Ranking nanobody variants against the MPN domain of YPA_3493

The target was the MPN domain of UPF0758 protein YPA_3493 from Yersinia pestis bv. Antiqua: VLLNPGITQKFLQNILSHREREIFLVVFLDNQHRVIRHEEMFTGTISSVEVHPREIVREALKVNAAALILAHNHPSGKAEPSQADRLITTQVIKACSLLDIRVLDHLVVGRGECVSFAERGWL

The starting nanobody, numbered sequentially rather than by an antibody scheme, was: QWQLVESGGGLVQAGGSLRLSCTASGFTLSDHYLGWYRQTAGNEREWVAFILDDGFAGYADSVKGRFTISRDNAKNTVYLQMNSLKPEDTAVYYCAALDVRSGIESWGQGTPVTVSS

Computed backbone of the complex, before any changes:
Amino acid sequence: VLLNPGITQKFLQNILSHREREIFLVVFLDNQHRVIRHEEMFTGTISSVEVHPREIVREALKVNAAALILAHNHPSGKAEPSQADRLITTQVIKACSLLDIRVLDHLVVGRGECVSFAERGWL
Amino acid sequence: QWQLVESGGGLVQAGGSLRLSCTASGFTLSDHYLGWYRQTAGNEREWVAFILDDGFAGYADSVKGRFTISRDNAKNTVYLQMNSLKPEDTAVYYCAALDVRSGIESWGQGTPVTVSS
């Protein structure tokens, strides 16, 4: 059970940093921010992934999530988020806010580096 | 201008049923996520039910098994069937629509529901 954001970041880096395609992963959390589970929800190309907020919302409802952490990797190794990454994050936050589900962070994982939307003030 | 208008609220005895309707004008609901929410005086708004554009529905724990959300895209309307009503269901009920691509939210003005014991 991952109860610490720092532990969650290291865990996500271990899962994502070496992947050859963009993977968009969601961590589903309960009211106490305990991990219910995580899921690699979308798989893309070496440089992009198509994300569907509907599927994230569906899964959050199925597991009765109260909060989410979003994560994806860049196979290039560069963790700097794109404008598309920022747009999709806003779309997920909007859908989740209607369900009283908080998106706590979106982590972009590169090789040996990671960018947090929360640390950037983008949430 | 875009509007959502709720109807069907009123006074009902505990154990009774009501069906709320919410009809959109100025835009089409078929490509929106839709939800019902409720609020009592002095408290934060609480989500009640949510339905995706493909018909998948979810419910707050307090209403599961008693309430059913549905949509009729041809009538541009979302419904909330409320069965086995309890006094704690007393609230003003609001509908909302979200265009996930644009992020535009639309909200109704609310319809009061009172459940008497």
């Amino acid at each position: 059970v991952l109860l610490n954001p720092g532990i969650t970041q290291k865990f996500l880096q271990n899962i994502l940093s070496h992947r050859e395609r963009e993977i968009f992963l969601v961590v589903f959390l309960d009211n106490q921010h305990r991990v219910i589970r995580h899921e690699e929800m979308f798989t893309g190309t070496i440089s992009s992934v198509e994300v569907h907020p509907r599927e994230i919302v569906r899964e959050a409802l199925k597991v009765n999530a109260a909060a989410l952490i979003l994560a994806h990797n860049h196979p290039s190794g560069k963790a700097e988020p794109s404008q598309a990454d920022r747009l999709i994050t806003t779309q997920v936050i909007k859908a989740c806010s209607l369900l009283d589900i908080r998106v706590l962070d979106h982590l972009v994982v590169g090789r040996g580096e990671c960018v947090s939307f929360a640390e950037r003030g983008w949430l | 201008q875009w509007q959502l208008v709720e109807s069907g609220g009123g006074l009902v005895q505990a154990g009774g049923s009501l069906r709320l309707s919410c009809t959109a004008s100025g835009f089409t609901l078929s490509d929106h996520y839709l939800g019902w929410y409720r609020q009592t005086a002095g408290n934060e708004r609480e989500w009640v039910a949510f339905i995706l554009d493909d018909g998948f529905a979810g419910y707050a724990d307090s209403v599961k098994g008693r309430f059913t959300i549905s949509r009729d895209n041809a009538k541009n309307t979302v419904y909330l069937q409320m069965n086995s009503l309890k006094p704690e269901d007393t609230a003003v009920y609001y509908c909302a629509a979200l265009d996930v691509r644009s992020g535009i939210e639309s909200w109704g003005q609310g319809t009061p529901v009172t459940v008497s014991s």

Every structure and every change in binding described here came from computation, and none was measured.

The first candidate carried Asp54→Leu in CDR2, and its affinity for the target was predicted to fall far below that of the starting design. The aspartate had formed a salt bridge with the target's Arg58, while lying near the like charge of target Glu55. Leucine removed both the attraction and the repulsion, and the binder could no longer be placed with confidence. The salt bridge apparently mattered more.

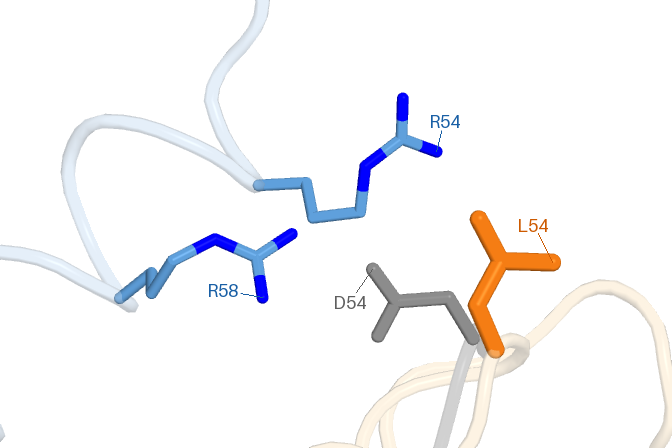
Asp54→Leu is laid onto the earlier design's pose, with the old side chain in gray, the new one in orange, and target Arg54 and Arg58 in blue. In every panel, a dashed line is a polar contact in that particular model; the text follows the consensus of the predictions, so the two can differ.

After Asp53→Tyr, next door in CDR2, the modelled interface was plausibly far less stable than that of the starting design, still the best design so far. Asp53 had paired with the positive charge of target Arg54. A tyrosine ring can stack against arginine, but it cannot make a salt bridge, which may be why no reliable binding arrangement emerged.

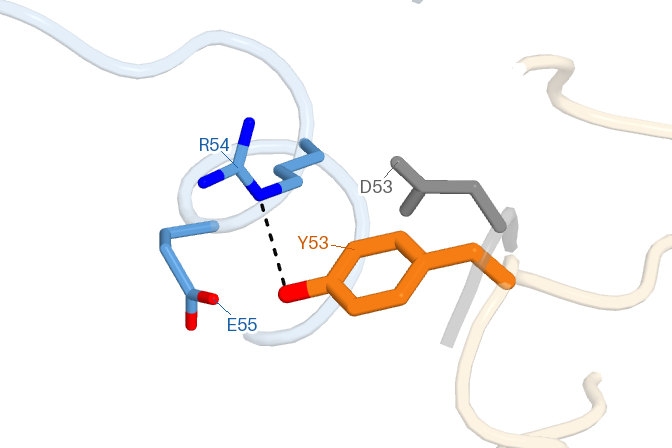
Asp53→Tyr is shown with the target's Arg54 and Glu55.

The binder with Leu52→Glu, also in CDR2, was predicted to be a much weaker hit than the best design so far. Leu52 had rested against the target's Arg54, Val57 and Arg58, whereas the variant's placement was uncertain. An acid near arginines may look attractive, but this position probably meets their hydrocarbon stems and the valine, where burying a charge would be costly.

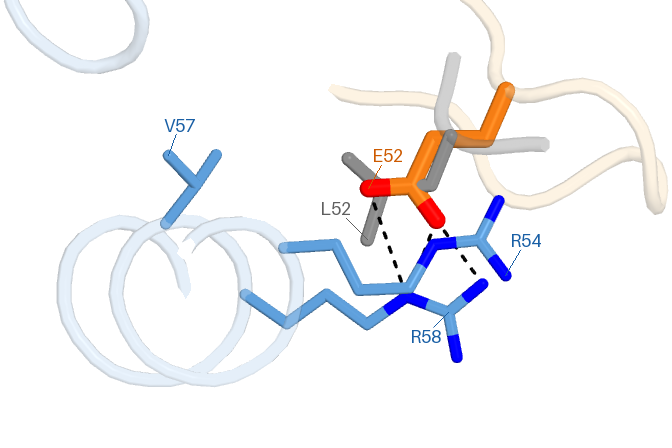
Leu52→Glu appears beside target Arg54, Val57 and Arg58.

When the binder carried Asp54→Glu, its predicted affinity dropped steeply. Glutamate kept the negative charge that had engaged target Arg58 and added just one methylene group, yet it gave no trustworthy model of the complex. Charge alone therefore seemed insufficient here, and the shorter reach of aspartate, or the loop shape it favors, may also have mattered.

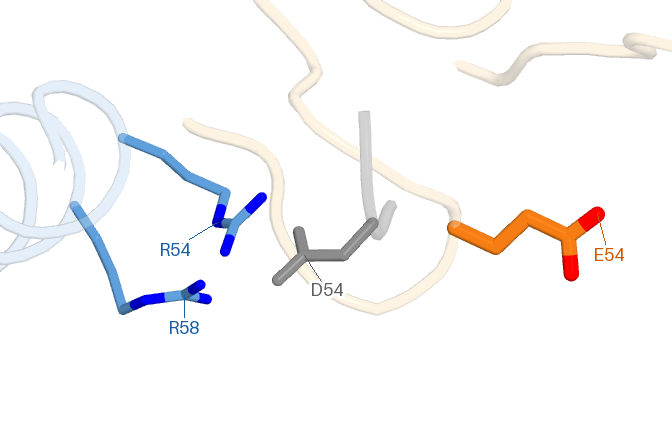
Asp54→Glu is overlaid on the earlier design's pose, near target Arg54 and Arg58.

In CDR3, Arg101→Phe left an interface computed to be less stable than that of the best design so far. Arg101 had used its backbone to hydrogen-bond to target Gln91. Phenylalanine could in principle do the same, so that contact did not explain the result, and the variant's position on the target was too doubtful to reveal more.

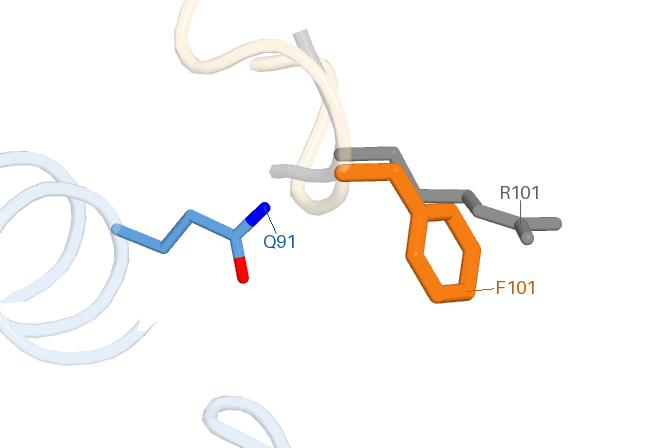
Arg101→Phe is drawn with the target's Gln91.

The candidate with Asp53→Phe in CDR2 ranked as a far weaker predicted hit than the best design so far. It gave up the salt bridge to target Arg54 and found no convincing fit. Phenylalanine and tyrosine had now fared alike, which pointed away from the hydroxyl group and toward the missing charge or the bulk of the ring.

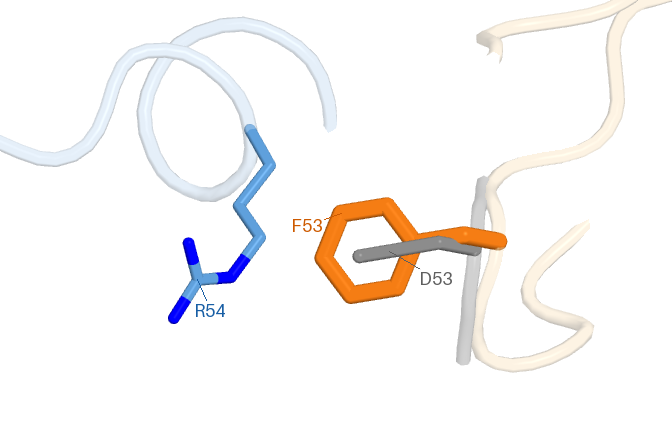
Asp53→Phe is seen next to target Arg54.

With Gly58→Tyr in CDR2, the binder's affinity was expected to fall sharply. The glycine had only grazed target Leu61, and with tyrosine there the complex could not be modelled reliably. A likely reading is that the backbone passed too close to the target to leave room for a large ring.

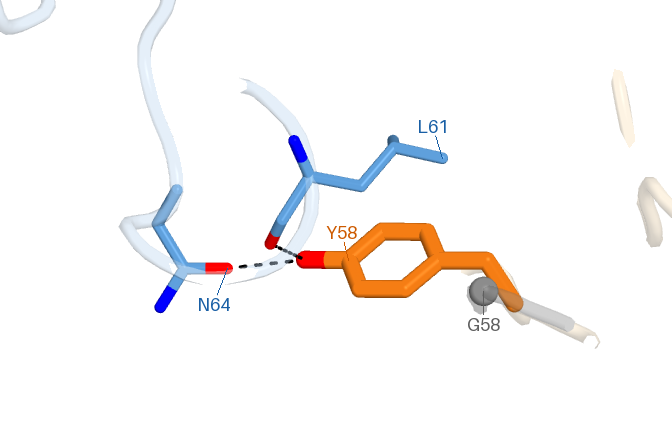
Gly58→Tyr is shown alongside target Leu61 and Asn64.

The interface after Phe56→Gln, another CDR2 mutation, was predicted to be much less stable. The phenylalanine had lain against the target's Arg58, Leu61 and Lys62, where a leucine and the long stems of basic side chains can make a bed for an aromatic ring. The glutamine variant had no well-defined placement, perhaps because a flexible, polar side chain covered that surface poorly.

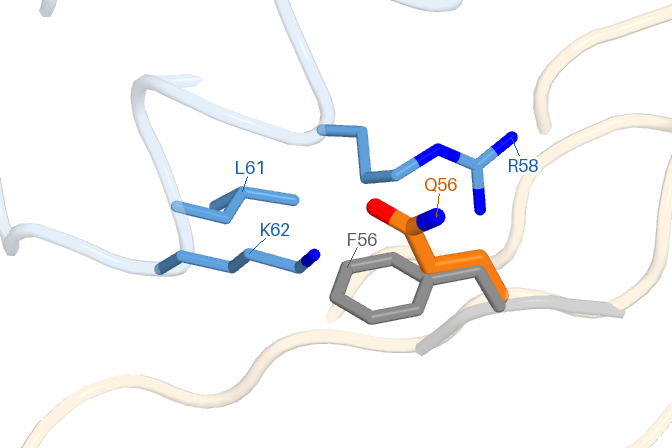
Phe56→Gln is superimposed on the earlier design's pose, with target Arg58, Leu61 and Lys62.

The binder with Leu98→Pro in CDR3 came out as a weaker predicted hit than the best design so far. Its leucine had nestled against target Lys94, Ala95 and the target's own Leu98. Proline reaches less far and constrains the backbone. Either effect could have contributed, but the modelled complex was too uncertain to separate them.

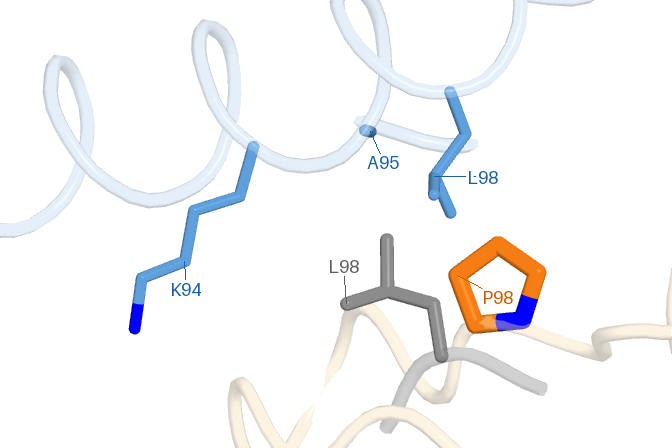
The binder's Leu98→Pro mutation appears with target Lys94, Ala95 and Leu98.

When the binder carried Leu98→Tyr instead, its computed affinity fell below that of the best design so far. Tyrosine offered more surface than leucine, but no dependable contacts with target Lys94, Ala95 or Leu98 could be assigned. Together with proline, this suggested a site suited to the size and branched, nonpolar shape of leucine.

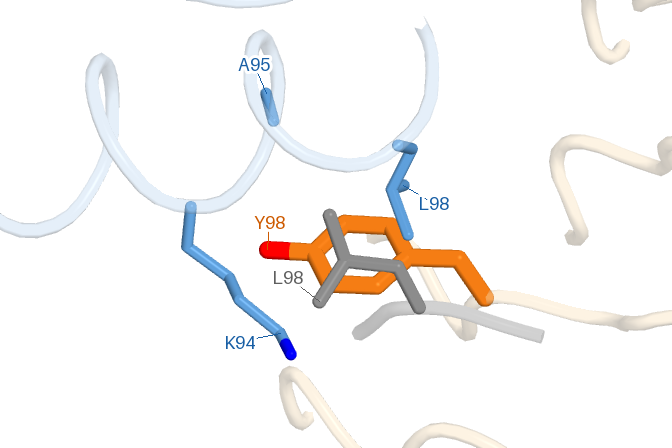
The binder's Leu98→Tyr mutation is drawn beside target Lys94, Ala95 and Leu98.

Back in CDR2, Asp54→Thr gave a predicted interface that was far less stable. Threonine is small and polar, but it has no charge to offer target Arg58, and the binding mode was left unresolved. With leucine, glutamate and threonine all faring badly, the position seemed to need both the charge and the geometry of aspartate.

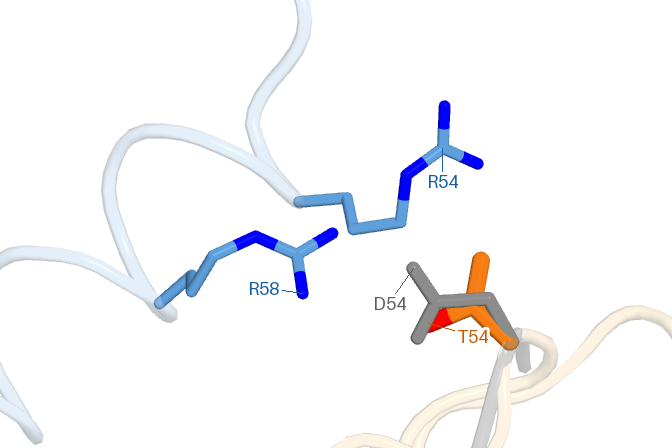
Asp54→Thr is placed on the earlier design's pose, beside target Arg54 and Arg58.

The candidate with Phe56→Glu was modelled as a much weaker hit than the best design so far. Glutamate might have paired with target Arg58 or Lys62, but no credible arrangement appeared. Any such attraction presumably failed to repay the loss of the ring that had covered those residues and target Leu61.

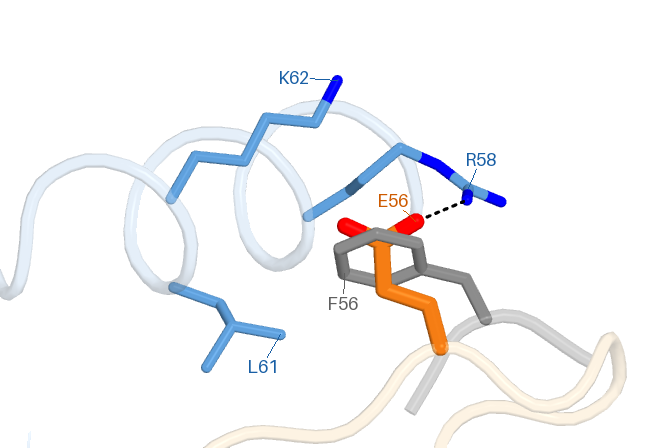
Phe56→Glu is shown among the target's Arg58, Leu61 and Lys62.

With Phe56→Leu, the binder's affinity was predicted to decline steeply. Leucine kept the position nonpolar, yet the packing against target Arg58, Leu61 and Lys62 gave way to an uncertain placement. Being hydrophobic was apparently not enough, and this patch seemed to call for the broad, flat face of an aromatic side chain.

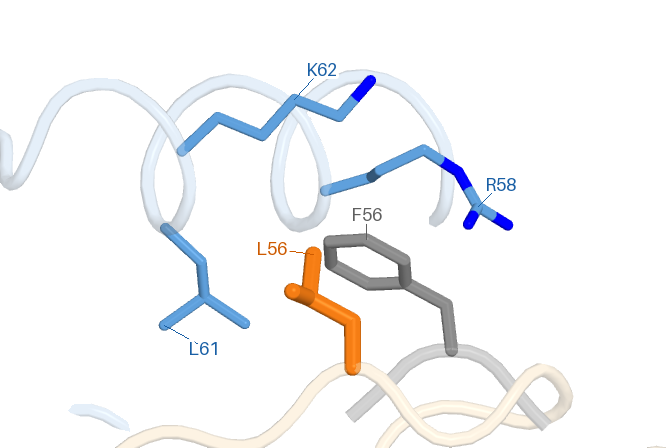
Phe56→Leu appears with target Arg58, Leu61 and Lys62.

After Gly58→Ala in CDR2, the modelled interface was plausibly more stable than that of the starting design. Where glycine had scarcely reached target Leu61, the alanine methyl group now packed against it. Set beside the tyrosine result, this suggested a small gap with room for a methyl group but not a ring. The candidate became the best design so far, and Ala58 was carried forward.

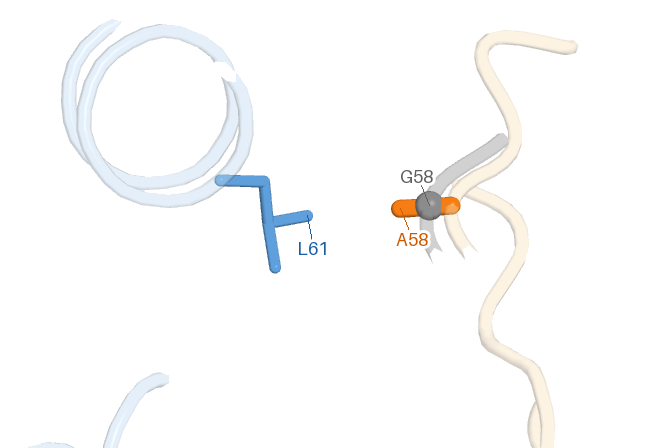
Gly58→Ala is drawn next to the target's Leu61.

The binder with Phe56→Trp added to Ala58 was a stronger predicted hit than the best design so far. Tryptophan met the same target residues as phenylalanine had, namely Arg58, Leu61 and Lys62. Its larger ring system probably covered them more fully, and an indole is generally a good partner for positively charged side chains. That reading also fitted the poor showing of glutamine, glutamate and leucine, none of which is aromatic. Trp56 was kept along with Ala58.

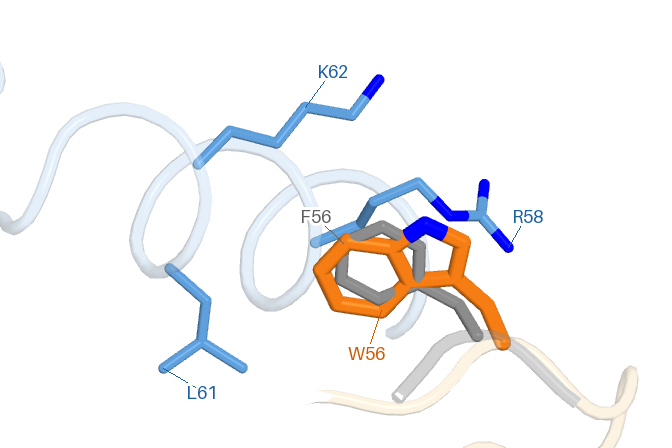
Phe56→Trp is seen with the target's Arg58, Leu61 and Lys62.

When that binder also carried Gly103→Leu in CDR3, its affinity was predicted to rise. Glycine had made only glancing contact with target Lys94, whereas leucine lay against target Thr90, Gln91 and Lys94. The binder's Val100 gained contacts too, touching target Pro53 and Gln91 and forming a backbone hydrogen bond to the latter. The leucine may thus have both covered unused surface and helped settle the loop. It joined Trp56 and Ala58 in the best design so far.

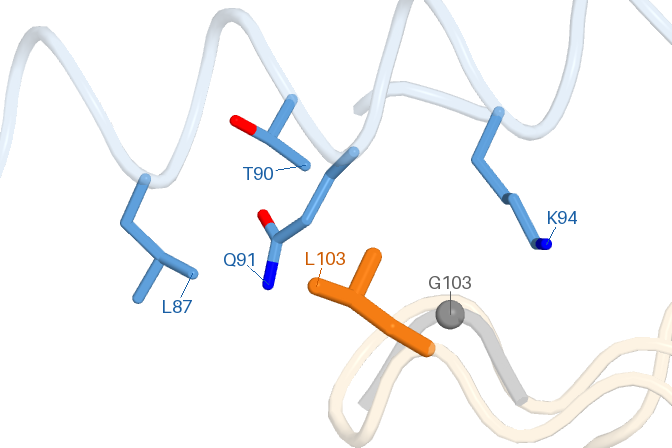
Gly103→Leu is shown with target Leu87, Thr90, Gln91 and Lys94.

On that background, Leu52→Tyr in CDR2 left an interface computed to be far less stable. The leucine's contacts with target Arg54, Val57 and Arg58 gave way to a complex that could not be confidently defined. Since glutamate had also fared badly here, the site seemed to prefer a nonpolar side chain of moderate size. Leu52 stayed.

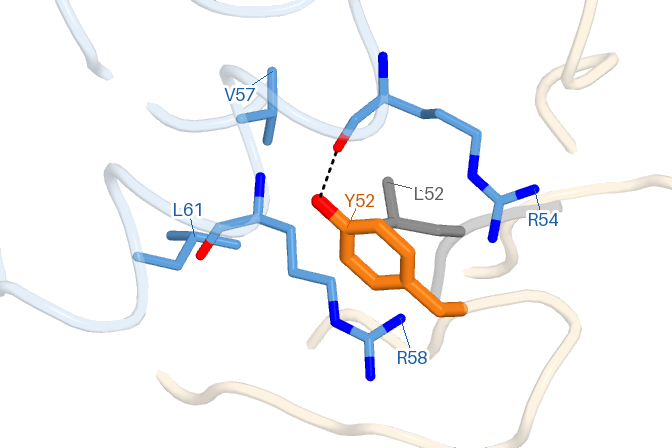
Leu52→Tyr appears beside target Arg54, Val57, Arg58 and Leu61.

The candidate with Phe50→Val in CDR2 was predicted to be a far weaker hit than the best design so far. Phenylalanine had spanned the target's Leu98 and Leu99, while the shorter valine reached only target Leu99. The mutation probably left a hollow in a hydrophobic part of the interface, and it was not kept.

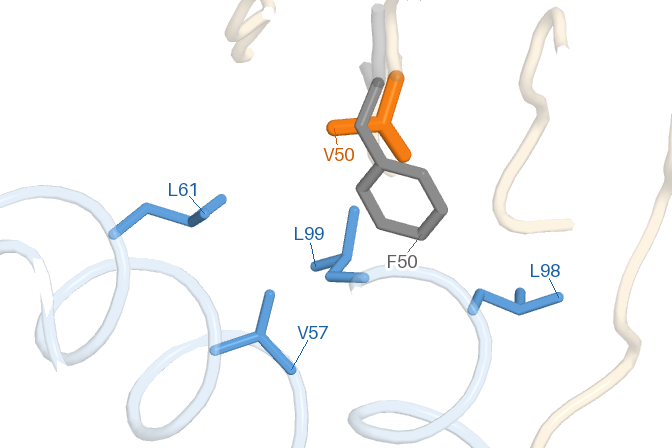
Phe50→Val is drawn with target Val57, Leu61, Leu98 and Leu99.

The best design overall combined Phe56→Trp, Gly58→Ala and Gly103→Leu. It ranked far above the starting design, and its interface was predicted with confidence. Its sequence was: QWQLVESGGGLVQAGGSLRLSCTASGFTLSDHYLGWYRQTAGNEREWVAFILDDGWAAYADSVKGRFTISRDNAKNTVYLQMNSLKPEDTAVYYCAALDVRSLIESWGQGTPVTVSS

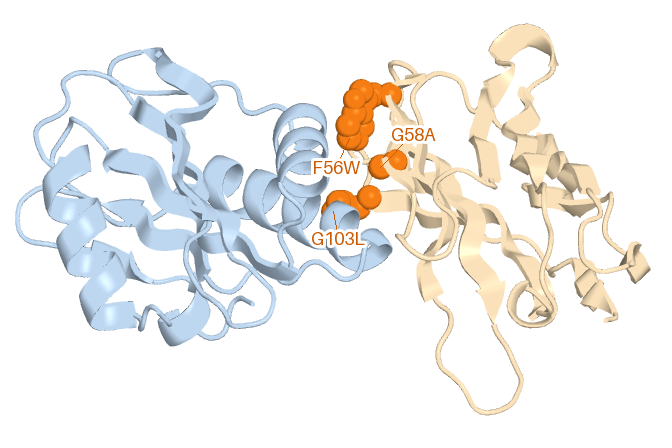
The whole final complex is shown with the target in pale blue, the binder in pale orange, and the side chains that differ from the start as orange spheres.

Taken together, the predictions favored a binder that laid closely fitted nonpolar side chains across the target's helices and met its arginines with short acids. In the best design, the binder's Asp53 formed a salt bridge with target Arg54, and its Asp54 did so with target Arg54 and Arg58. The rest of CDR2 did best with phenylalanine at 50, leucine at 52, a large aromatic at 56, preferably tryptophan, and a small alanine at 58 against target Leu61.

In CDR3, the predictions favored leucines at 98 and 103, facing the target surface around Lys94, and arginine over phenylalanine at 101. The backbones of binder Val100 and Arg101 hydrogen-bonded to target Gln91, and binder Glu105 paired with target Lys94. The binder's Tyr33 and Tyr37 hydrogen-bonded to the target backbone at Arg54 and Leu98, respectively, and its Trp47 covered target Leu61 and Leu99. Those aromatic residues, like Val100 and Glu105, were never varied, so their importance was inferred from the model alone.

What the predictions argued against was replacing either aspartate, even with glutamate at 54, giving up the ring at 50 or 56, putting a charge at 52 or proline at 98, and introducing a bulky tyrosine at 52, 58 or 98. They favored extra nonpolar surface where there appeared to be room for it, with the salt bridges left intact.